# A nanobody against a DUF2171 domain-containing protein

The target is a DUF2171 domain-containing protein from Rhizomicrobium.

Target sequence: MAPVLRIEAGDDVFVDDSEQIVGHVRRANLREVFIFIEEHGDFVLPRSAVKSAVNSQVVLYCGKLPLRMRASIGHLHGEAYDWDTH

Starting nanobody, numbered sequentially rather than by an antibody scheme: QVQLVESGGGLVQAGGSLRLSCGASGTTLSTISVGWYRQASGKQRELVASINTKGRPFYADSVKGRFTISRDNAKNTVYLQMNSLKPEDTAVYYCKAYTDINFNTSYYWGQGTQVTVSS

Modelled complex:
Amino acid sequence: MAPVLRIEAGDDVFVDDSEQIVGHVRRANLREVFIFIEEHGDFVLPRSAVKSAVNSQVVLYCGKLPLRMRASIGHLHGEAYDWDTH
Amino acid sequence: QVQLVESGGGLVQAGGSLRLSCGASGTTLSTISVGWYRQASGKQRELVASINTKGRPFYADSVKGRFTISRDNAKNTVYLQMNSLKPEDTAVYYCKAYTDINFNTSYYWGQGTQVTVSS
Repeated sequence: MAPVLRIEAGDDVFVDDSEQIVGHVRRANLREVFIFIEEHGDFVLPRSAVKSAVNSQVVLYCGKLPLRMRASIGHLHGEAYDWDTH
Repeated sequence: QVQLVESGGGLVQAGGSLRLSCGASGTTLSTISVGWYRQASGKQRELVASINTKGRPFYADSVKGRFTISRDNAKNTVYLQMNSLKPEDTAVYYCKAYTDINFNTSYYWGQGTQVTVSS
């Protein structure tokens, strides 16, 4: 049987369009994942926003992130936000 | 307060090896989450490798199989063993760490150490 995905406190958080760490997991339950992002605080996401969770590395679907979280990711990546220009 | 100091950089010929160290000072930590980043001239800083609080590593595709991150908690130090170095590995290497004490998260960067790989 395939193992159940484990998402635990301290896991590094990535987004599927980058190899950059954007934050880390505070905790997770069966429905939600609680993520901290530097300088922007805590976000709560449904588990359906998680693309993969392997080797204590959680990868998120960029397209399923709230607006404020996408803004934080752009800051951490050092890239201009799409909404700043379009 | 946590202070990070990188060491072990230098000039090395292609195919050679270096070991970088990131020592924490100013406080004693039992566990830290640490990433190694590099910035080549004219490029953005990129994650190279990280080791989380549970000891699980991550490696960028460009360094997999060549670099190994490890941690010695007794010395409050993280190492980056860099083997089979290539000229494109030339960059300033920075360590970054964060602590999360009672939900008071702080992030720290070292000053960087230059790695130059010549042909």

Every structure and binding effect described here comes from computational prediction, not laboratory measurement.

## The CDR3 and CDR2 contacts

Q: In the first trial, would Y98->N/D100->T/T105->V/Y107->D bind more weakly than the starting design, or more strongly?

A: More weakly, the prediction says. In the starting CDR3, Y98, T105 and Y107 together cover target H24, F36 and E38, while D100 forms a salt bridge with target R26. The variant gives up both rings and that charge pairing, and cannot be placed reliably. No single replacement can be blamed.

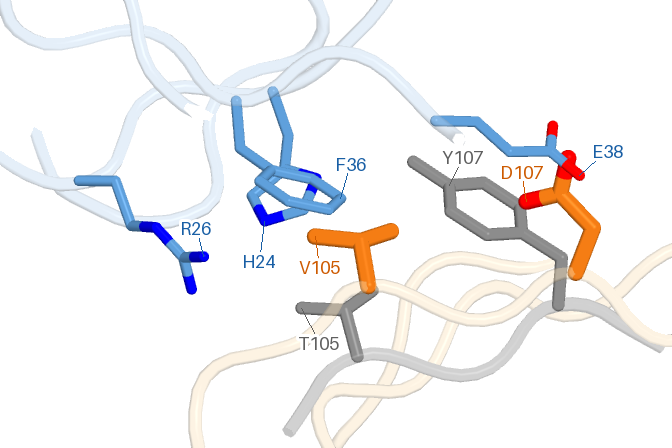
T105->V and Y107->D overlaid on the earlier pose near target H24, R26, F36 and E38, with old side chains gray, new ones orange and target residues blue. Dashes in these pictures mark polar contacts in a single prediction; the text counts only contacts that most of the models share.

Q: Would R56->G, in CDR2, be a step backward?

A: No, a large predicted step forward, and it becomes the current lead. The arginine rested against target N55, whereas glycine only grazes target N55 and Q57. Nearby, binder N52 gains hydrogen bonds to target D12 and the backbone of target G10. Removing a bulky side chain probably lets the loop settle more snugly.

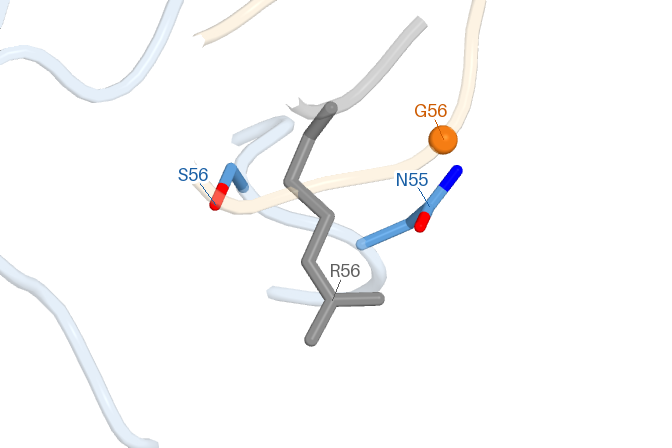
R56->G beside target N55 and S56.

Q: Does F58->D/Y107->T bind more tightly or more loosely than the current lead?

A: Far more loosely, as modelled. Binder F58 lay against target F14, E19 and Q57, and binder Y107 against target H24, F36 and E38, with a hydrogen bond to that histidine. With both rings gone, no dependable pose emerges. An aspartate near target E19 may also add repulsion.

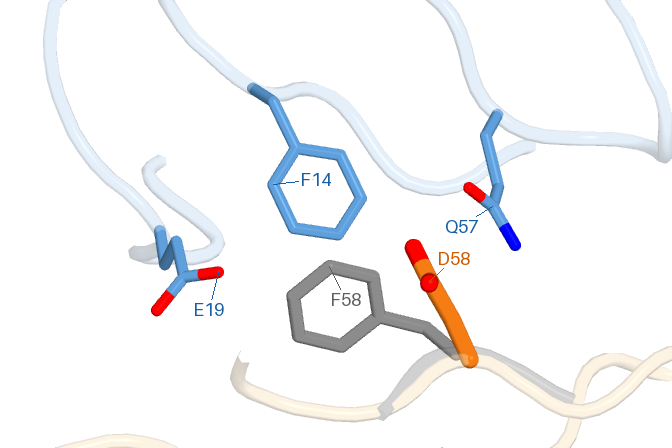
F58->D overlaid on the earlier pose near target F14, E19 and Q57.

Q: Any binding benefit from F103->M, in CDR3?

A: No predicted benefit and no harm, so the current lead stays. Phenylalanine only brushed target R26, and the flexible methionine settles against it. That extra contact apparently counts for little.

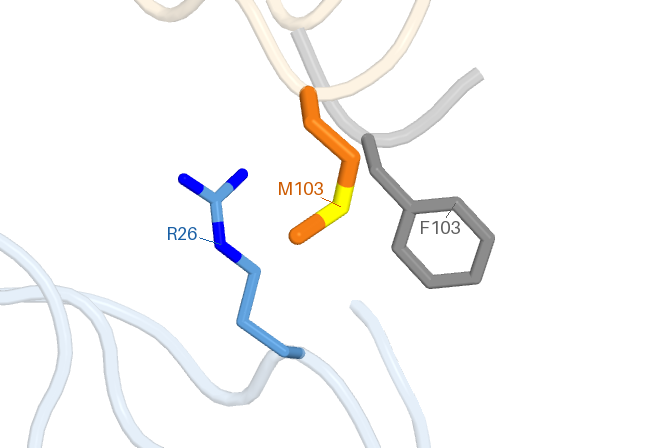
F103->M beside target R26.

## Around target D12 and S56

Q: Would N52->R/G55->E weaken binding or strengthen it?

A: Weaken it greatly, by prediction. Binder N52 hydrogen-bonded to target D12 and the G10 backbone, while the backbone of binder G55 bonded to target S56. The variant has no convincing pose. Arginine might seem a natural partner for an aspartate, but two long, charged side chains may be too much for this close-fitting turn.

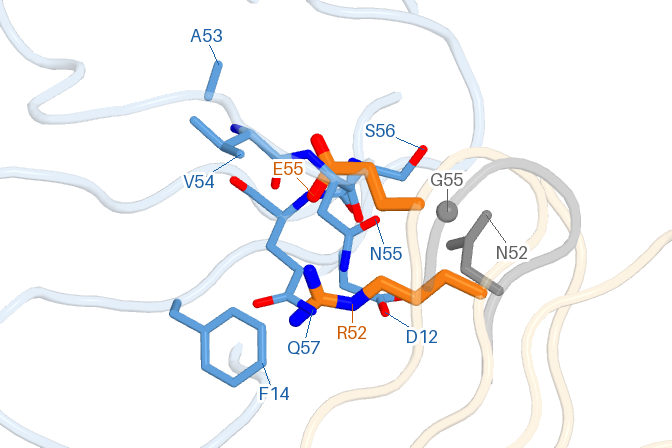
N52->R and G55->E overlaid on the earlier pose near target D12, N55, S56 and Q57.

Q: Would S33->I/N52->Q set the binder back?

A: Yes, predicted binding worsens sharply. S33 in CDR1 and N52 in CDR2 both hydrogen-bonded to target D12. Isoleucine has no side-chain donor, and glutamine carries its amide one carbon farther out. The pose becomes uncertain, perhaps because both partners of that aspartate change at once.

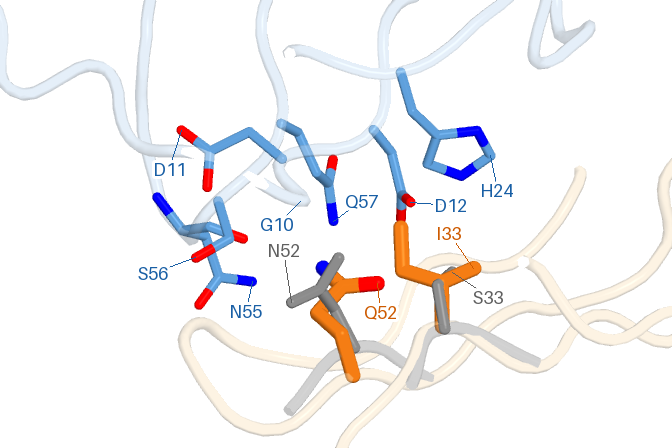
S33->I and N52->Q overlaid on the earlier pose near target G10, D12 and S56.

Q: Is the grip tighter or looser with G55->N alone?

A: Much looser, in the model. The glycine's backbone bond to target S56 disappears, asparagine finds no lasting contact, and binder N52 loses its bond to target D12. This turn seems to need glycine's small size or backbone freedom, which would also fit the earlier glutamate variant.

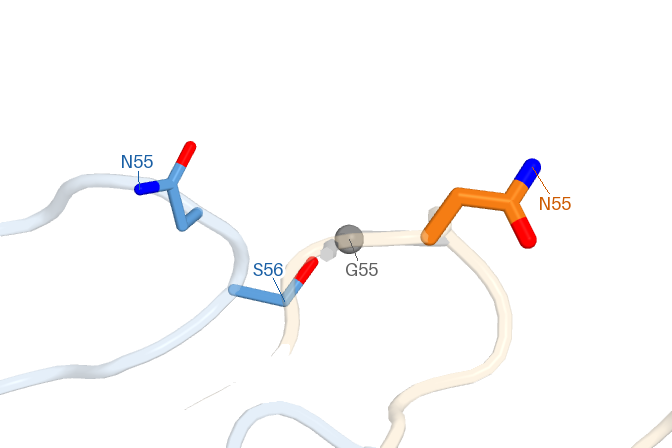
G55->N beside target N55 and S56.

Q: Does S50->N/F103->Y offer any benefit?

A: Yes, a predicted benefit, and both replacements enter the current lead. Binder S50 scarcely reached target D12 and I21. The longer asparagine hydrogen-bonds to the first and packs against the second, while Y103 only skims target R26, as phenylalanine did. Target H24 also trades contact with binder Y107 for contact with binder D100 and T105. N50 is a plausible contributor, but is not tested alone.

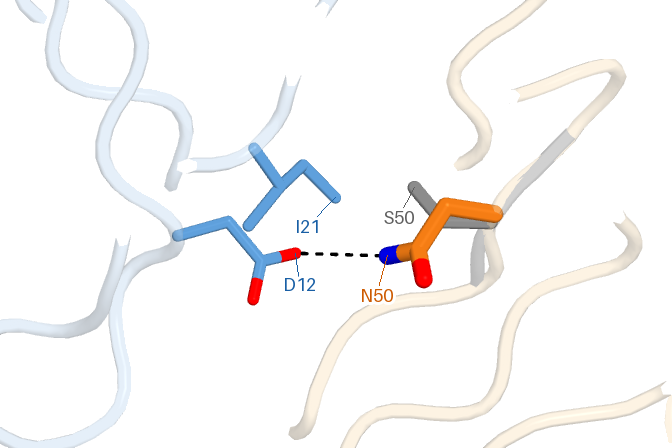
S50->N beside target D12 and I21.

## Target H24, R26 and Q57

Q: Would N52->S/Y98->R/D100->L/Y107->D make a weaker binder or a stronger one?

A: Much weaker, most likely. Binder N52 had bonded to the backbone of target N55, Y98 had leaned on target H24, D100 had paired with target H24 and R26, and Y107 had covered target F36 and E38. No trustworthy pose remains. Leucine cannot form a salt bridge and D107 could repel target E38, but these effects cannot be separated.

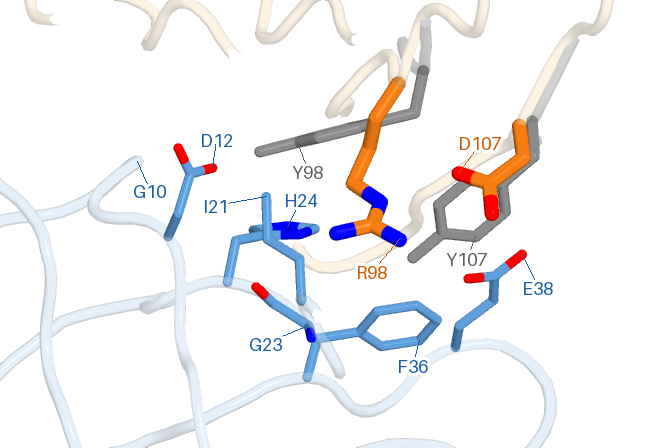
Y98->R and Y107->D overlaid on the earlier pose near target H24, F36 and E38.

Q: Would P57->I, in CDR2, lose ground?

A: No, the prediction is more like standing still, and the current lead keeps proline. Both residues bond to target Q57 through their backbone, which may explain the tolerance. Binder N52 and K54 pick up contacts with target S56, without evident gain.

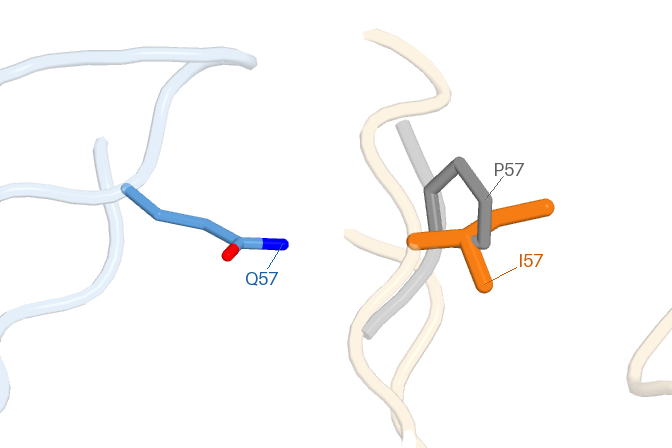
P57->I beside target Q57.

Q: Does Y98->L/T105->V hold the target more tightly or more loosely?

A: More loosely, according to the model. Binder position 98 exchanges target H24 for E38. Valine at 105 keeps target F36 but loses target H24 and, lacking threonine's hydroxyl, the hydrogen bond to target R26. New contacts from binder N52 and D100 apparently do not compensate here.

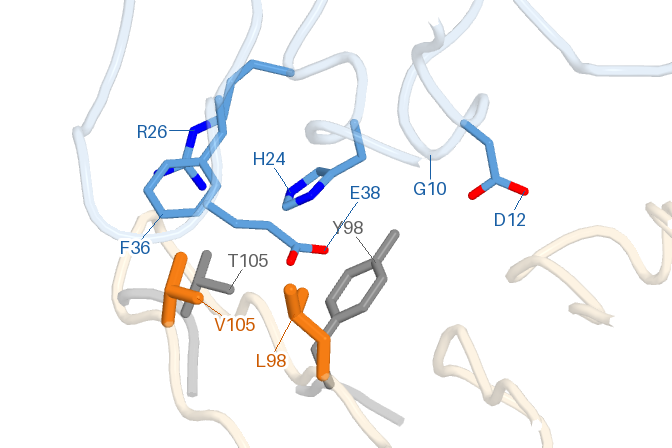
Y98->L and T105->V near target H24, R26, F36 and E38.

## The patch around target F14

Q: Anything to gain from F58->W/D100->Y?

A: Nothing. It is a large predicted liability. Tryptophan touches the same target F14, E19 and Q57 as phenylalanine did. Tyrosine rests on target R26 but forfeits aspartate's salt bridge there and its hydrogen bond to target H24. The pose shifts, and binder T105 leaves target H24. Either the lost charge or the added bulk could be responsible.

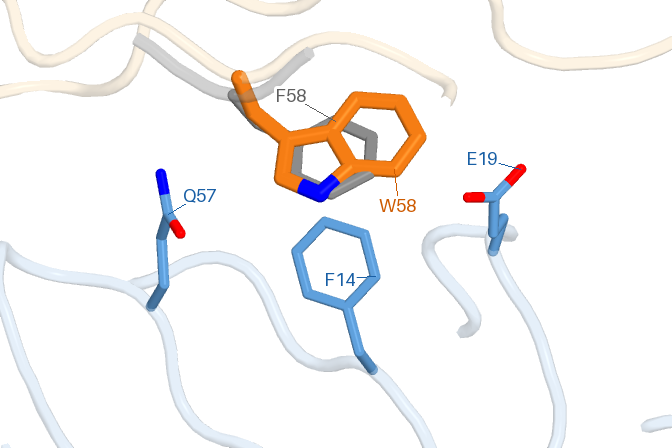
F58->W beside target F14, E19 and Q57.

Q: Would F58->V/Y103->Q bind more weakly or more strongly?

A: More weakly, it is expected. The smaller valine retains target F14 and Q57 but no longer reaches E19, and glutamine loses tyrosine's faint contact with target R26. Several hydrogen bonds appear elsewhere, but binder P57 loses its bond to target Q57. The ring at 58 may help hold that stretch in place.

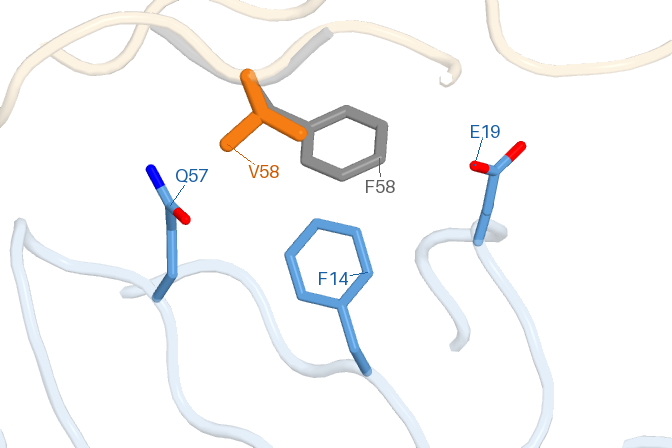
F58->V beside target F14, E19 and Q57.

Q: Would S33->N/F58->Q be a step backward?

A: Yes, modelled binding worsens. Binder N33 keeps the bond to target D12 and adds one to the backbone of target G10. Binder Q58 bonds to target Q57 but, like valine, misses target E19. The backbone bond from binder P57 goes again, and binder D100 and T105 lose contacts with target H24. New hydrogen bonds evidently need not mean a better interface.

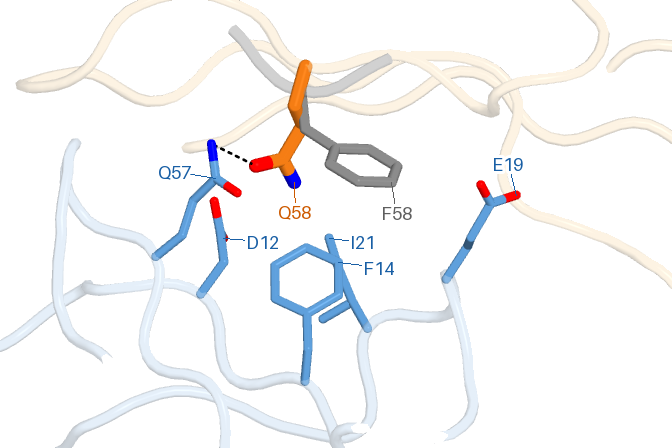
F58->Q near target F14, E19 and Q57.

## The CDR3 patch and the CDR2 backbone

Q: Does Y107->M tighten binding or loosen it?

A: The model says it loosens it. Tyrosine spanned target F36 and E38, while methionine keeps only E38. As the only replacement in this trial, it suggests that a broad ring suits target F36 better than a flexible hydrophobic chain does.

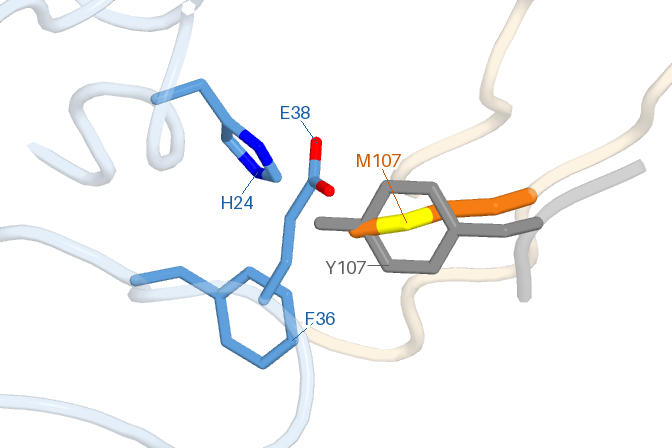
Y107->M near target H24, F36 and E38.

Q: Any benefit from P57->S/Y107->Q?

A: None, and the predicted cost is large. Serine preserves the backbone bond to target Q57, but glutamine abandons target F36 and hardly meets E38. Given the methionine result, the missing ring is the likelier cause, although serine could also make CDR2 floppier.

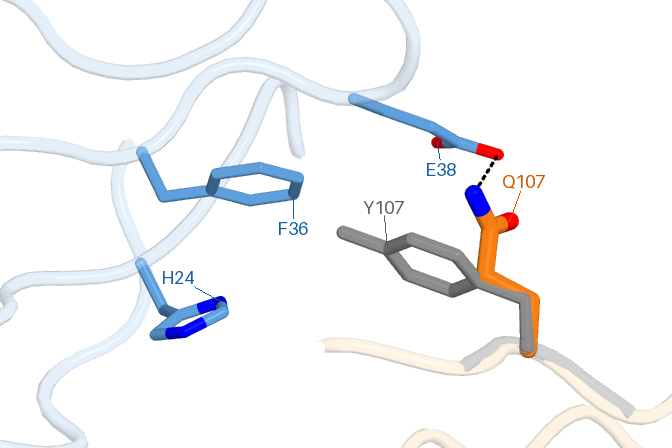
Y107->Q near target H24, F36 and E38.

Q: Would G56->A/P57->I/Y98->L/T105->V be weaker or stronger than the current lead?

A: Stronger, most likely, and all four are carried forward. Binder A56 lightly touches target N55 and S56 instead of Q57, and I57 keeps the backbone bond. L98 and V105 again sit on target E38 and F36. Binder N52 gains packing on target D12 and a bond to target S56, while binder S33 and N50 lose their bonds to D12.

Earlier, P57->I was neutral and Y98->L/T105->V was unfavorable. Alanine may steady CDR2, or the replacements may work only in combination. The contacts do not settle it.

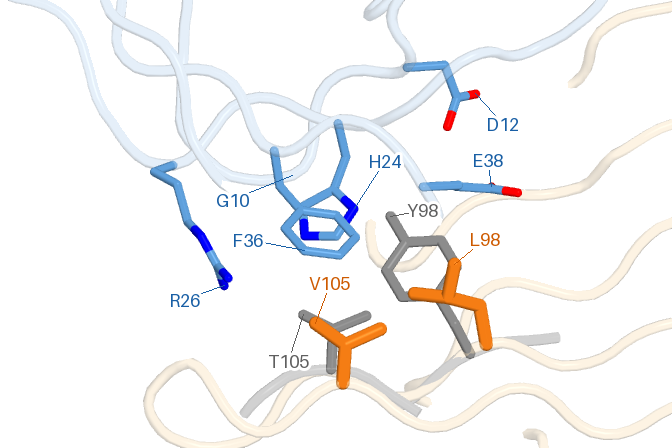
Y98->L and T105->V near target H24, R26, F36 and E38.

Q: Would I57->L/D100->R be a setback?

A: Yes, a severe one by prediction, so the current lead stays. Binder I57 bonded to target Q57 through its backbone, and binder D100 engaged target H24 and R26. The variant has no credible pose. Arginine facing target R26 would turn attraction into repulsion, a likelier cause than leucine, though neither is isolated.

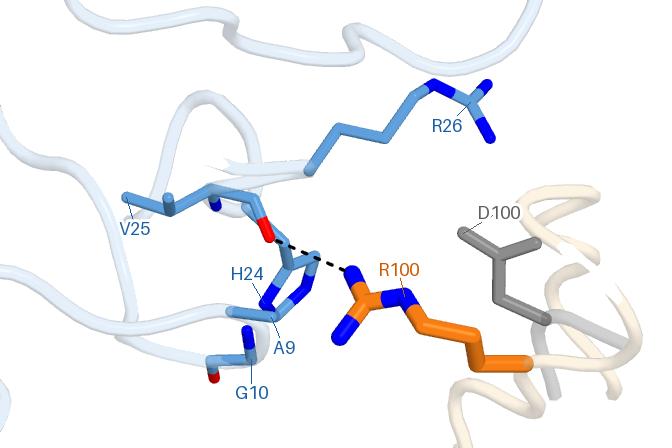
D100->R near target H24 and R26.

## What this target wants from a binder

The best design overall carries S50->N/R56->A/P57->I/Y98->L/F103->Y/T105->V. It is predicted to bind far better than the start, with a confidently modelled interface.

Final sequence: QVQLVESGGGLVQAGGSLRLSCGASGTTLSTISVGWYRQASGKQRELVANINTKGAIFYADSVKGRFTISRDNAKNTVYLQMNSLKPEDTAVYYCKALTDINYNVSYYWGQGTQVTVSS

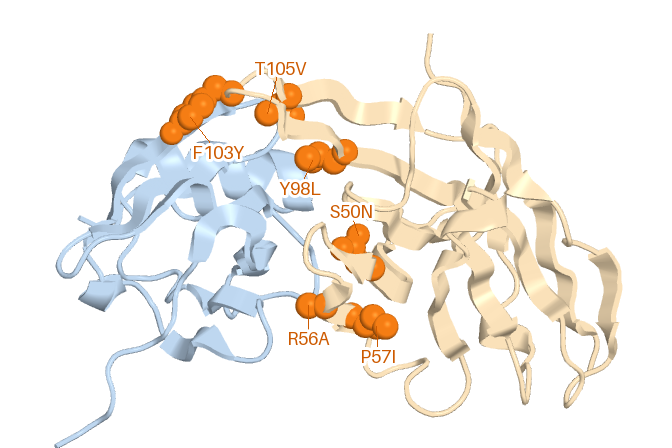
The final complex, with the target pale blue, the binder pale orange and side chains that differ from the start as orange spheres.

The predictions favor two aromatic anchors on the binder: F58 against target F14, E19 and Q57, and Y107 across target F36 and E38. They also favor an acidic D100 facing target H24 and R26. Every variant that changes one of these fares worse, though only Y107 is replaced alone. Binder K54 and K96, never varied, add salt bridges to target E8 and D11, and to target E38, respectively.

In CDR2, the predictions favor a compact turn, with N52 bonding to target D12 and S56, glycine at 55 and a small residue at 56. Binder position 57 works through its backbone and accepts proline or isoleucine, while 103 tolerates some variety. N50 against target I21 and the hydrophobic L98 and V105 belong to the best design, but their support comes only from combinations.

On this evidence, avoid crowding the CDR2 turn, giving up either aromatic anchor, or pointing a positive charge at target R26.